User: The target is the 16S rRNA (guanine(966)-N(2))-methyltransferase RsmD from Flavobacteriales.

Target sequence: MRIISGIKRGQKIIYPKNSNIRPTTDFAKEALFNILNNNYQFSKINVLDLFAGTGNISFEFASRGCKNITCIDINNSIINSLKKSKVKFDFNIKVIQSDALKFLEVCKEDFEIIFCDPPFTFRYYDSIIDKINERNLLKKNGTLIIEHDNNNRFENCYLNKRYGNVNFSFFANE

Starting binder: MNMTEEELEELKEKVKDDEKLRRVINRAQMVIKEGDPDDPEQREHLQKLFEKIKKLLEEYEKQ

A model of the two together, with the target as the first chain:
């Protein structure tokens, strides 16, 4: 996987061999960012990546000019990889080792975009949605984006985009 | 009620002093532009947005 556009366009994203990472295809990532680019000015938004993994999404935001990105992952080797890549790419990204729900409970910032791509075995989507709403973590123009497979459906999203087996469901603040 | 992209843009200009209503109009425009029109779930999401716009517009016009 690689950065598609911006100041680090074409550079490869390196991650630990032992990780249980399911990479988003370059096609699905490009499609997602076309939608986001049409609807947000990346240099003016706060972004939260709750299950950062390789940093595939976060590094794309950073390369495209987003200056306020927070990456969360519970896995220590993933966090170490994210920190190395942050330095390699000279990105100003906050990298925090935490459980996603625990982070949402204590977070004091709000965001225009919260991205959520948990592992396949994760079963607490409703808890994430509920906590974000309870704590008002989305700005008024903000959106929560959940990446999921074709077996999940969400009644309370306002947009779903499907690219093969990858889905992005969009949730508004309201 | 169904609104076209052009109707939404015209409405957005008429209500430029109501930021909440404009945000819901922008979201409907996004769904029209980015969504799959052949997806029944997509049509249901859009219909909910149109109903919200209608309600907010009625409130706007009473002022």
């Amino acid at each position: 996987m690689r950065i598609i556009s911006g100041i680090k366009r074409g550079q490869k994203i390196i991650y630990p061999k032992n990780s249980n990472i399911r990479p988003t295809t370059d096609f699905a990532k490009e499609a997602l960012f076309n939608i986001l680019n049409n609807n947000y000015q990346f240099s003016k938004i706060n972004v939260l990546d709750l299950f950062a993994g390789t940093g595939n999404i976060s590094f794309e935001f950073a390369s495209r000019g987003c200056k306020n990105i927070t990456c969360i992952d519970i896995n220590n080797s993933i966090i170490n990889s994210l920190k190395k890549s942050k330095v390699k790419f000279d990105f100003n990204i906050k990298v925090i080792q935490s459980d996603a729900l625990k982070f949402l409970e204590v977070c004091k910032e709000d965001f225009e975009i919260i991205f959520c791509d948990p592992p396949f075995t994760f079963r607490y989507y409703d808890s994430i949605i509920d906590k974000i709403n309870e704590r008002n973590l989305l700005k008024k123009n903000g959106t929560l984006i959940i990446e999921h497979d074709n077996n999940n459906r969400f009644e309370n999203c306002y947009l779903n985009k499907r690219y093969g087996n990858v889905n992005f469901s969009f949730f508004a603040n309201e | 009620m169904n609104m076209t992209e052009e109707e939404l843009e015209e409405l957005k200009e008429k209500v430029k002093d109501d930021e909440k209503l404009r945000r819901v109009i922008n979201r409907a425009q996004m769904v029209i532009k980015e969504g799959d029109p052949d997806d029944p779930e997509q049509r249901e999401h859009l219909q909910k947005l149109f109903e919200k716009i209608k309600k907010l517009l009625e409130e706007y016009e009473k002022q």

Advisor: All structures and binding changes discussed here are computed, not measured.

User: What do the binder mutations K33E and K48F do?

Advisor: They are predicted to impair binding severely. Binder K33 only grazes target N38, and K48 grazes target E155. The mutant has no reliable docked structure, and such faint contacts don't explain why.

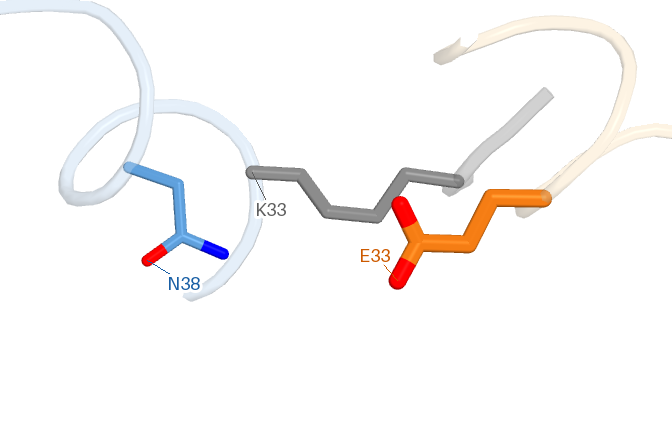
K33E beside target N38, with the old side chain gray, the new one orange and target residues blue. Only one of the repeated predictions is pictured each time, with dashes for its possible hydrogen bonds; the text counts only contacts that most of the models share.

User: And K33H with H45W?

Advisor: This pair is expected to reduce affinity. Like the histidine, W45 packs against target C157 and Y158 and hydrogen-bonds to the C157 backbone, so the larger ring finds no new partner. H33 makes no stable contact, and binder E34 loses its hydrogen bond to target N38.

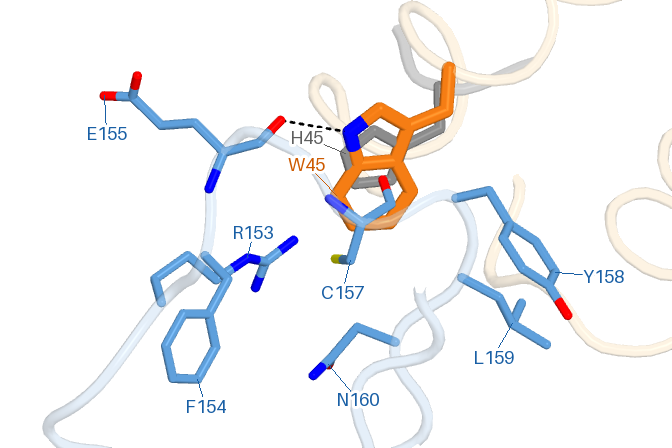
H45W with target R153, C157, Y158 and L159.

User: What about R23G with H45N?

Advisor: The step is predicted to improve binding, and it becomes the current lead. On helix 2, G23 largely gives up the arginine's contact with target K140, possibly easing repulsion between positive charges. On helix 3, N45 keeps only the packing on target Y158. Binder E19 now meets target K140, and binder K33 hydrogen-bonds to the backbone of target N38. Neither mutation can be credited alone.

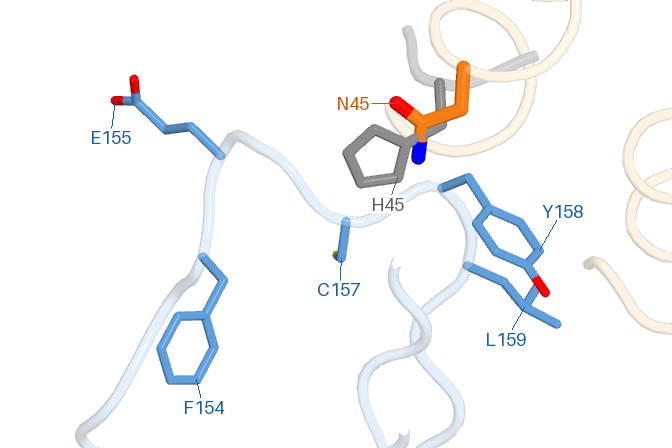
H45N with target C157, Y158 and L159.

User: How do E19I, K20A, M30F and Q42M fare on that lead?

Advisor: They are predicted to destabilize the complex greatly, leaving no dependable pose. In the lead, binder M30 nestles among target N39, Y158, L159 and F170, while binder Q42 hydrogen-bonds to the backbone of target N160. A rigid ring may fit poorly at 30, and methionine at 42 lacks the amide for that bond.

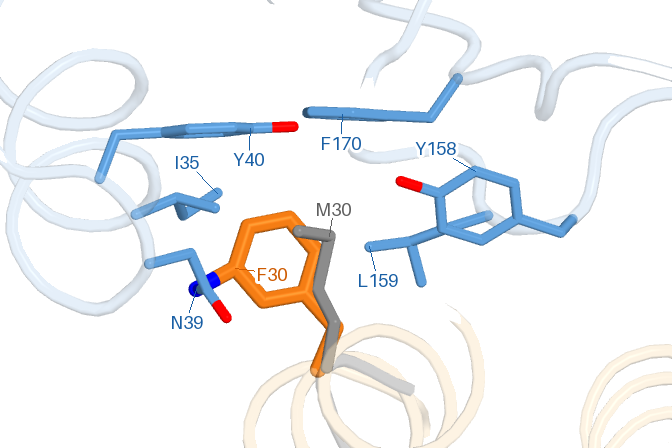
M30F among target N39, Y158, L159 and F170.

User: What happens with E19K, M30I, E34F and N45F?

Advisor: Affinity is expected to fall sharply, and no binding mode is convincing. Phenylalanine cannot reproduce binder E34's side-chain hydrogen bonds to target N38 and N39, and K19 puts a positive charge where the lead meets target K140. Either could contribute, as could the other mutations.

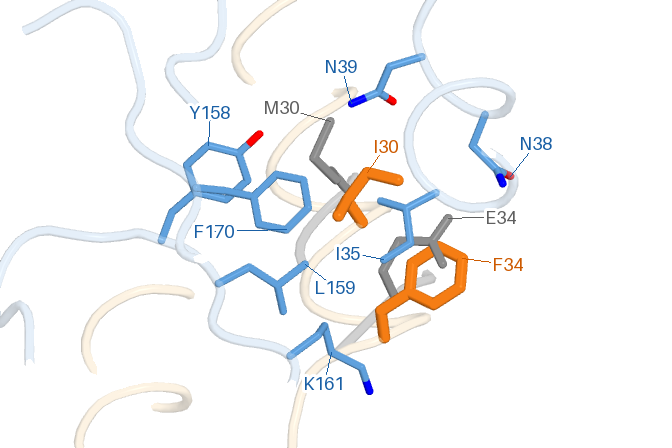
E34F and M30I with target I35, N38, N39, K161 and F170.

User: And D18N, V31L, D36N and N45Q?

Advisor: Though conservative, these are predicted to impair binding badly, with no trustworthy pose. Binder V31 and N45 both rest on target Y158, so longer side chains might crowd it. The two loop aspartates have no steady target contact to lose.

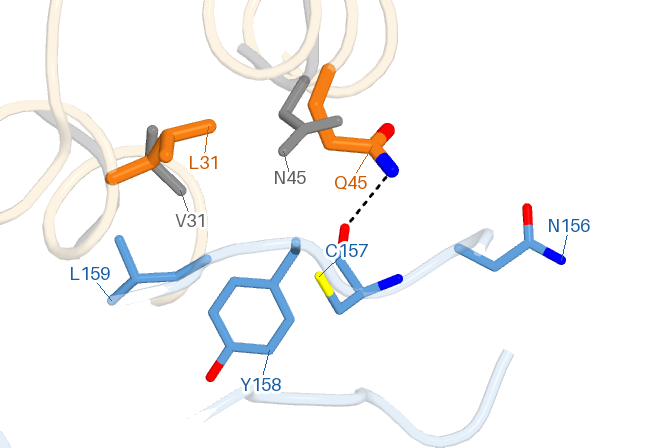
N45Q and V31L around target Y158.

User: What does E34D with F50Y do?

Advisor: It is expected to reduce affinity. D34 keeps the packing on target I35 and the backbone hydrogen bond with target K161, but loses the bonds to target N38 and N39, perhaps because it is shorter. Binder K33 lets go of those asparagines too. Position 50 stays off the interface.

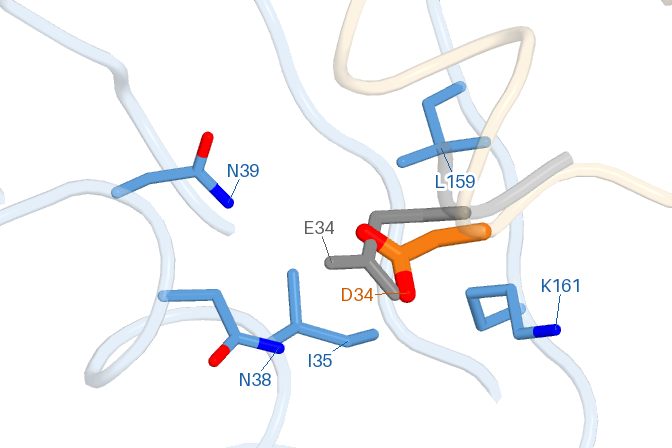
E34D with target I35, N38, N39 and K161.

User: How about V31F and E41L?

Advisor: The prediction is a strongly destabilized complex, without a credible pose. Binder V31 sits against target Y158, where phenylalanine may be too bulky. E41L removes a negative charge near target R153, though this lead only brushes that residue.

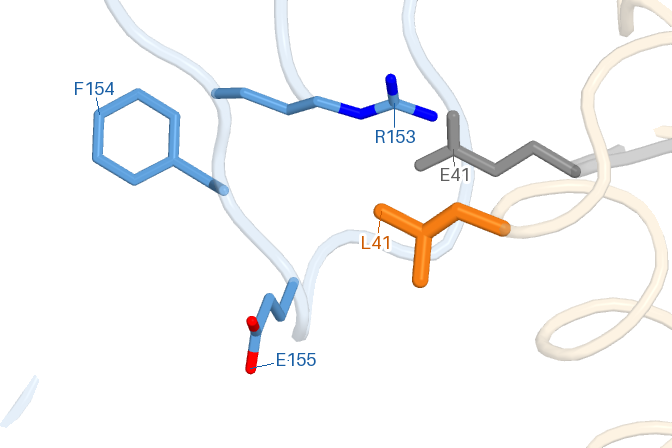
E41L near target R153, F154 and E155.

User: What if E34D is paired with E59K?

Advisor: Binding is predicted to be impaired. Binder positions 33 and 34 again lose their hydrogen bonds to target N38 and N39, while position 59 has no steady contact. The repeated pattern suggests that aspartate is the cost on this lead.

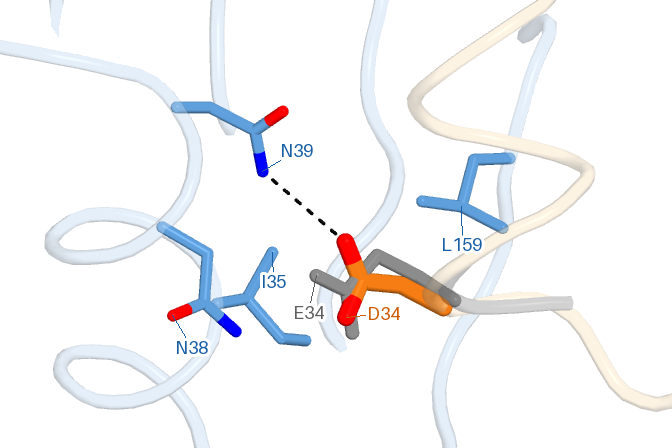
E34D beside target I35, N38 and N39.

User: And M30H with E41Y?

Advisor: A large reduction in affinity is expected, and the binder cannot be placed with confidence. Histidine brings a polar ring into the largely hydrophobic patch of target Y158, L159 and F170, a plausible mismatch. Y41 also removes the acid near target R153.

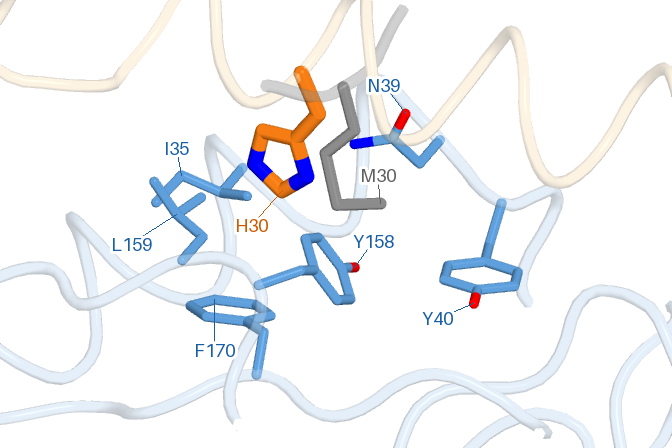
M30H among target N39, Y158, L159 and F170.

User: What do Q42E and N45E do?

Advisor: They are predicted to destabilize the complex substantially. E45 still packs on target Y158, but E42 loses the glutamine's hydrogen bond to the backbone of target N160 and most of its contact with target L159. Glutamate cannot donate a hydrogen bond as an amide does, which may account for this.

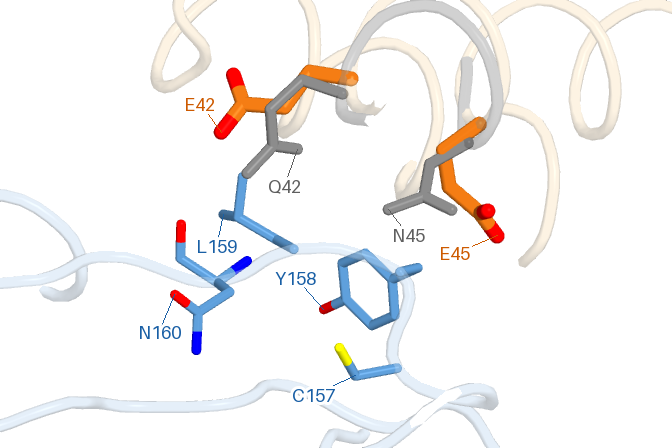
N45E and Q42E along target C157, Y158, L159 and N160.

User: What about N26M with F50Y?

Advisor: This step is expected to enhance affinity, and it becomes the current lead. Binder N26 hardly reaches target N141, whereas the longer, nonpolar M26 packs against target N39 and Y40. Binder E34 gains a salt bridge to target K161, though it and binder K33 lose hydrogen bonds to target N38. Y50 makes no steady contact, so M26 is the likelier contributor.

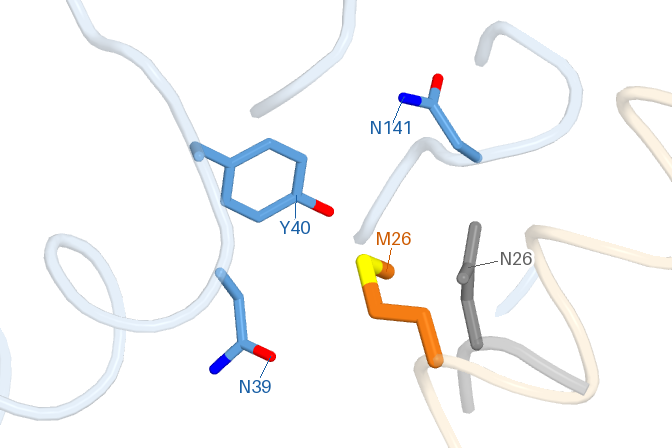
N26M with target N39, Y40 and N141.

User: How do M30F and E41V do from there?

Advisor: They are predicted to impair binding heavily. F30 adds contacts with target I35 and L159, but binder M26 slips off target N39 and binder E34 stops packing on target L159 and K161, so the ring may displace its neighbors. V41 also loses this lead's salt bridge to target R153.

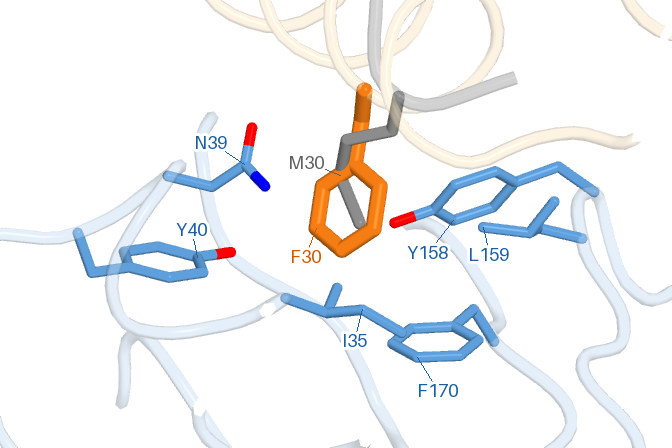
M30F among target I35, N39, Y158, L159 and F170.

User: And R27M, M30F, E34D and E41D together?

Advisor: Affinity is expected to drop steeply. M27 retains the packing on target Y158 and A172, and F30 again spreads onto target I35 and L159. Both shortened acids lose salt bridges, D34 to target K161 and D41 to target R153, although D34 hydrogen-bonds to target N38 and N39 here.

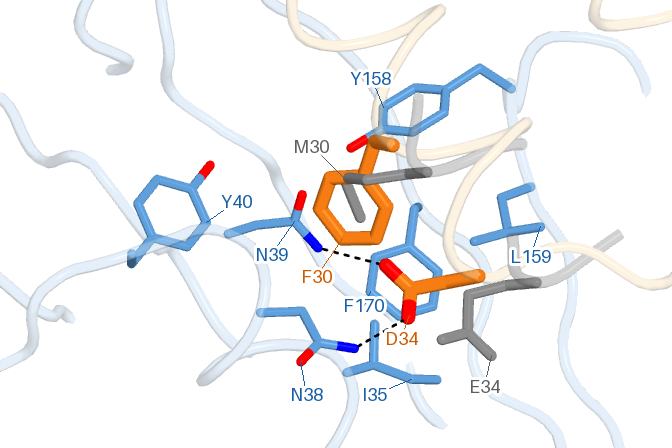
M30F and E34D with target I35, N38, N39 and F170.

User: What about E5Y, R27M, E34D and K62A?

Advisor: The set is predicted to stabilize the complex and becomes the current lead. M27 lies on target Y158 and A172 as the arginine did, without the charge. D34 gives up the salt bridge to target K161 but keeps the backbone bond. Binder K20 gains hydrogen bonds to target N173, and binder N45 bonds to the backbone of target C157. Y5 and A62 are off the interface.

No single mutation can take the credit. Still, R27M and E34D also appear in the previous step, which points to M30F or E41D as the problem there.

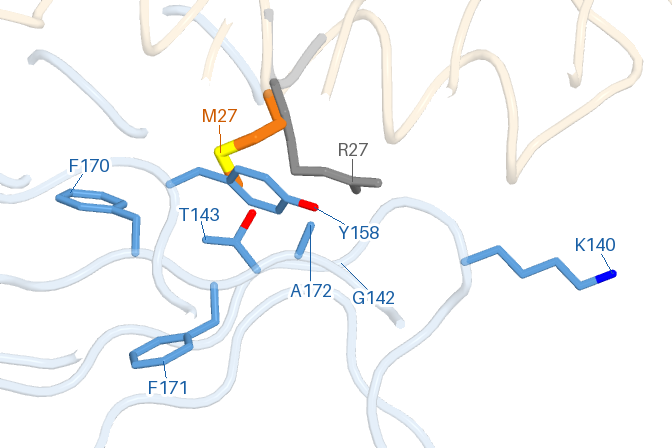
R27M with target Y158, F170 and A172.

User: And M27I, E41I, N45Q and L49A?

Advisor: These are expected to reduce affinity. I27 keeps the methionine's contacts, but I41 loses the salt bridge to target R153, and Q45 loses the hydrogen bonds to the backbone of target C157 and Y158. The small A49 no longer reaches target Y158, and binder K52 stops hydrogen-bonding to it.

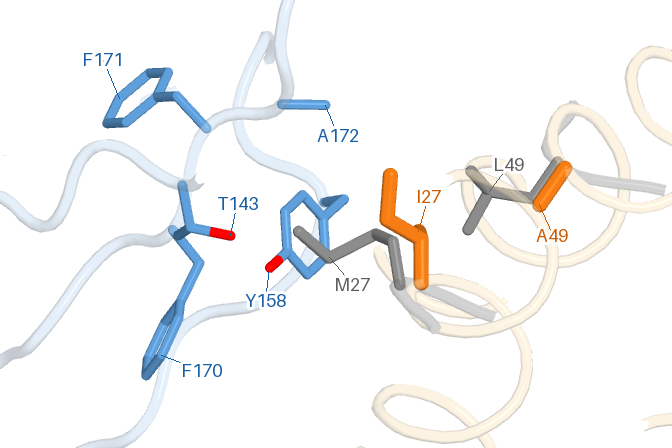
M27I and L49A with target Y158, F170 and A172.

User: Which design is best overall?

Advisor: The current lead, carrying E5Y, R23G, N26M, R27M, E34D, H45N, F50Y and K62A. It is predicted to bind far better than the start, with a confidently modelled interface.

Final binder: MNMTYEELEELKEKVKDDEKLRGVIMMAQMVIKDGDPDDPEQRENLQKLYEKIKKLLEEYEAQ

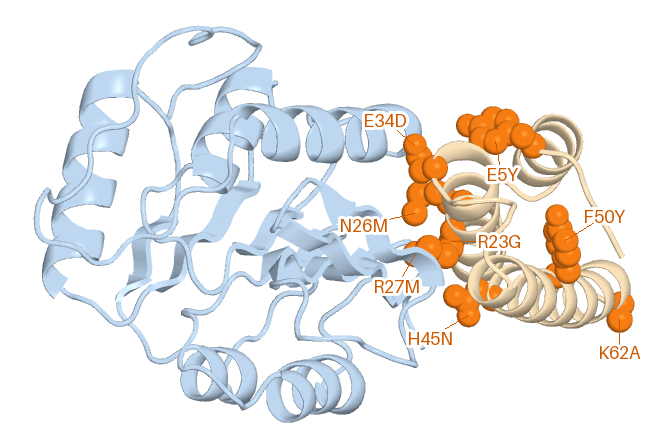
The final complex, with the target pale blue, the binder pale orange and side chains changed from the start as orange spheres.

User: What does this target want from a binder?

Advisor: The predictions favor nonpolar side chains on helix 2: binder M26 on target N39 and Y40, M30 on target I35, N39 and F170, and M27 and V31 on target Y158, which binder L49 also touches from helix 3.

Polar contacts surround this core. Binder N45 bonds to the backbone of target C157 and Y158, binder E41 pairs with target R153, binder K52 with target E174, and binder K20 bonds to target N173. At binder position 34, either acid keeps the backbone bond with target K161, and aspartate's effect seems to depend on the other mutations present.

The predictions argue against rings or branching at binder position 30, anything larger than valine at 31, replacing the glutamate at 41 or the glutamine at 42, and swapping the asparagine at 45 for something bigger. These mutations always come with others, so each warning is an inference.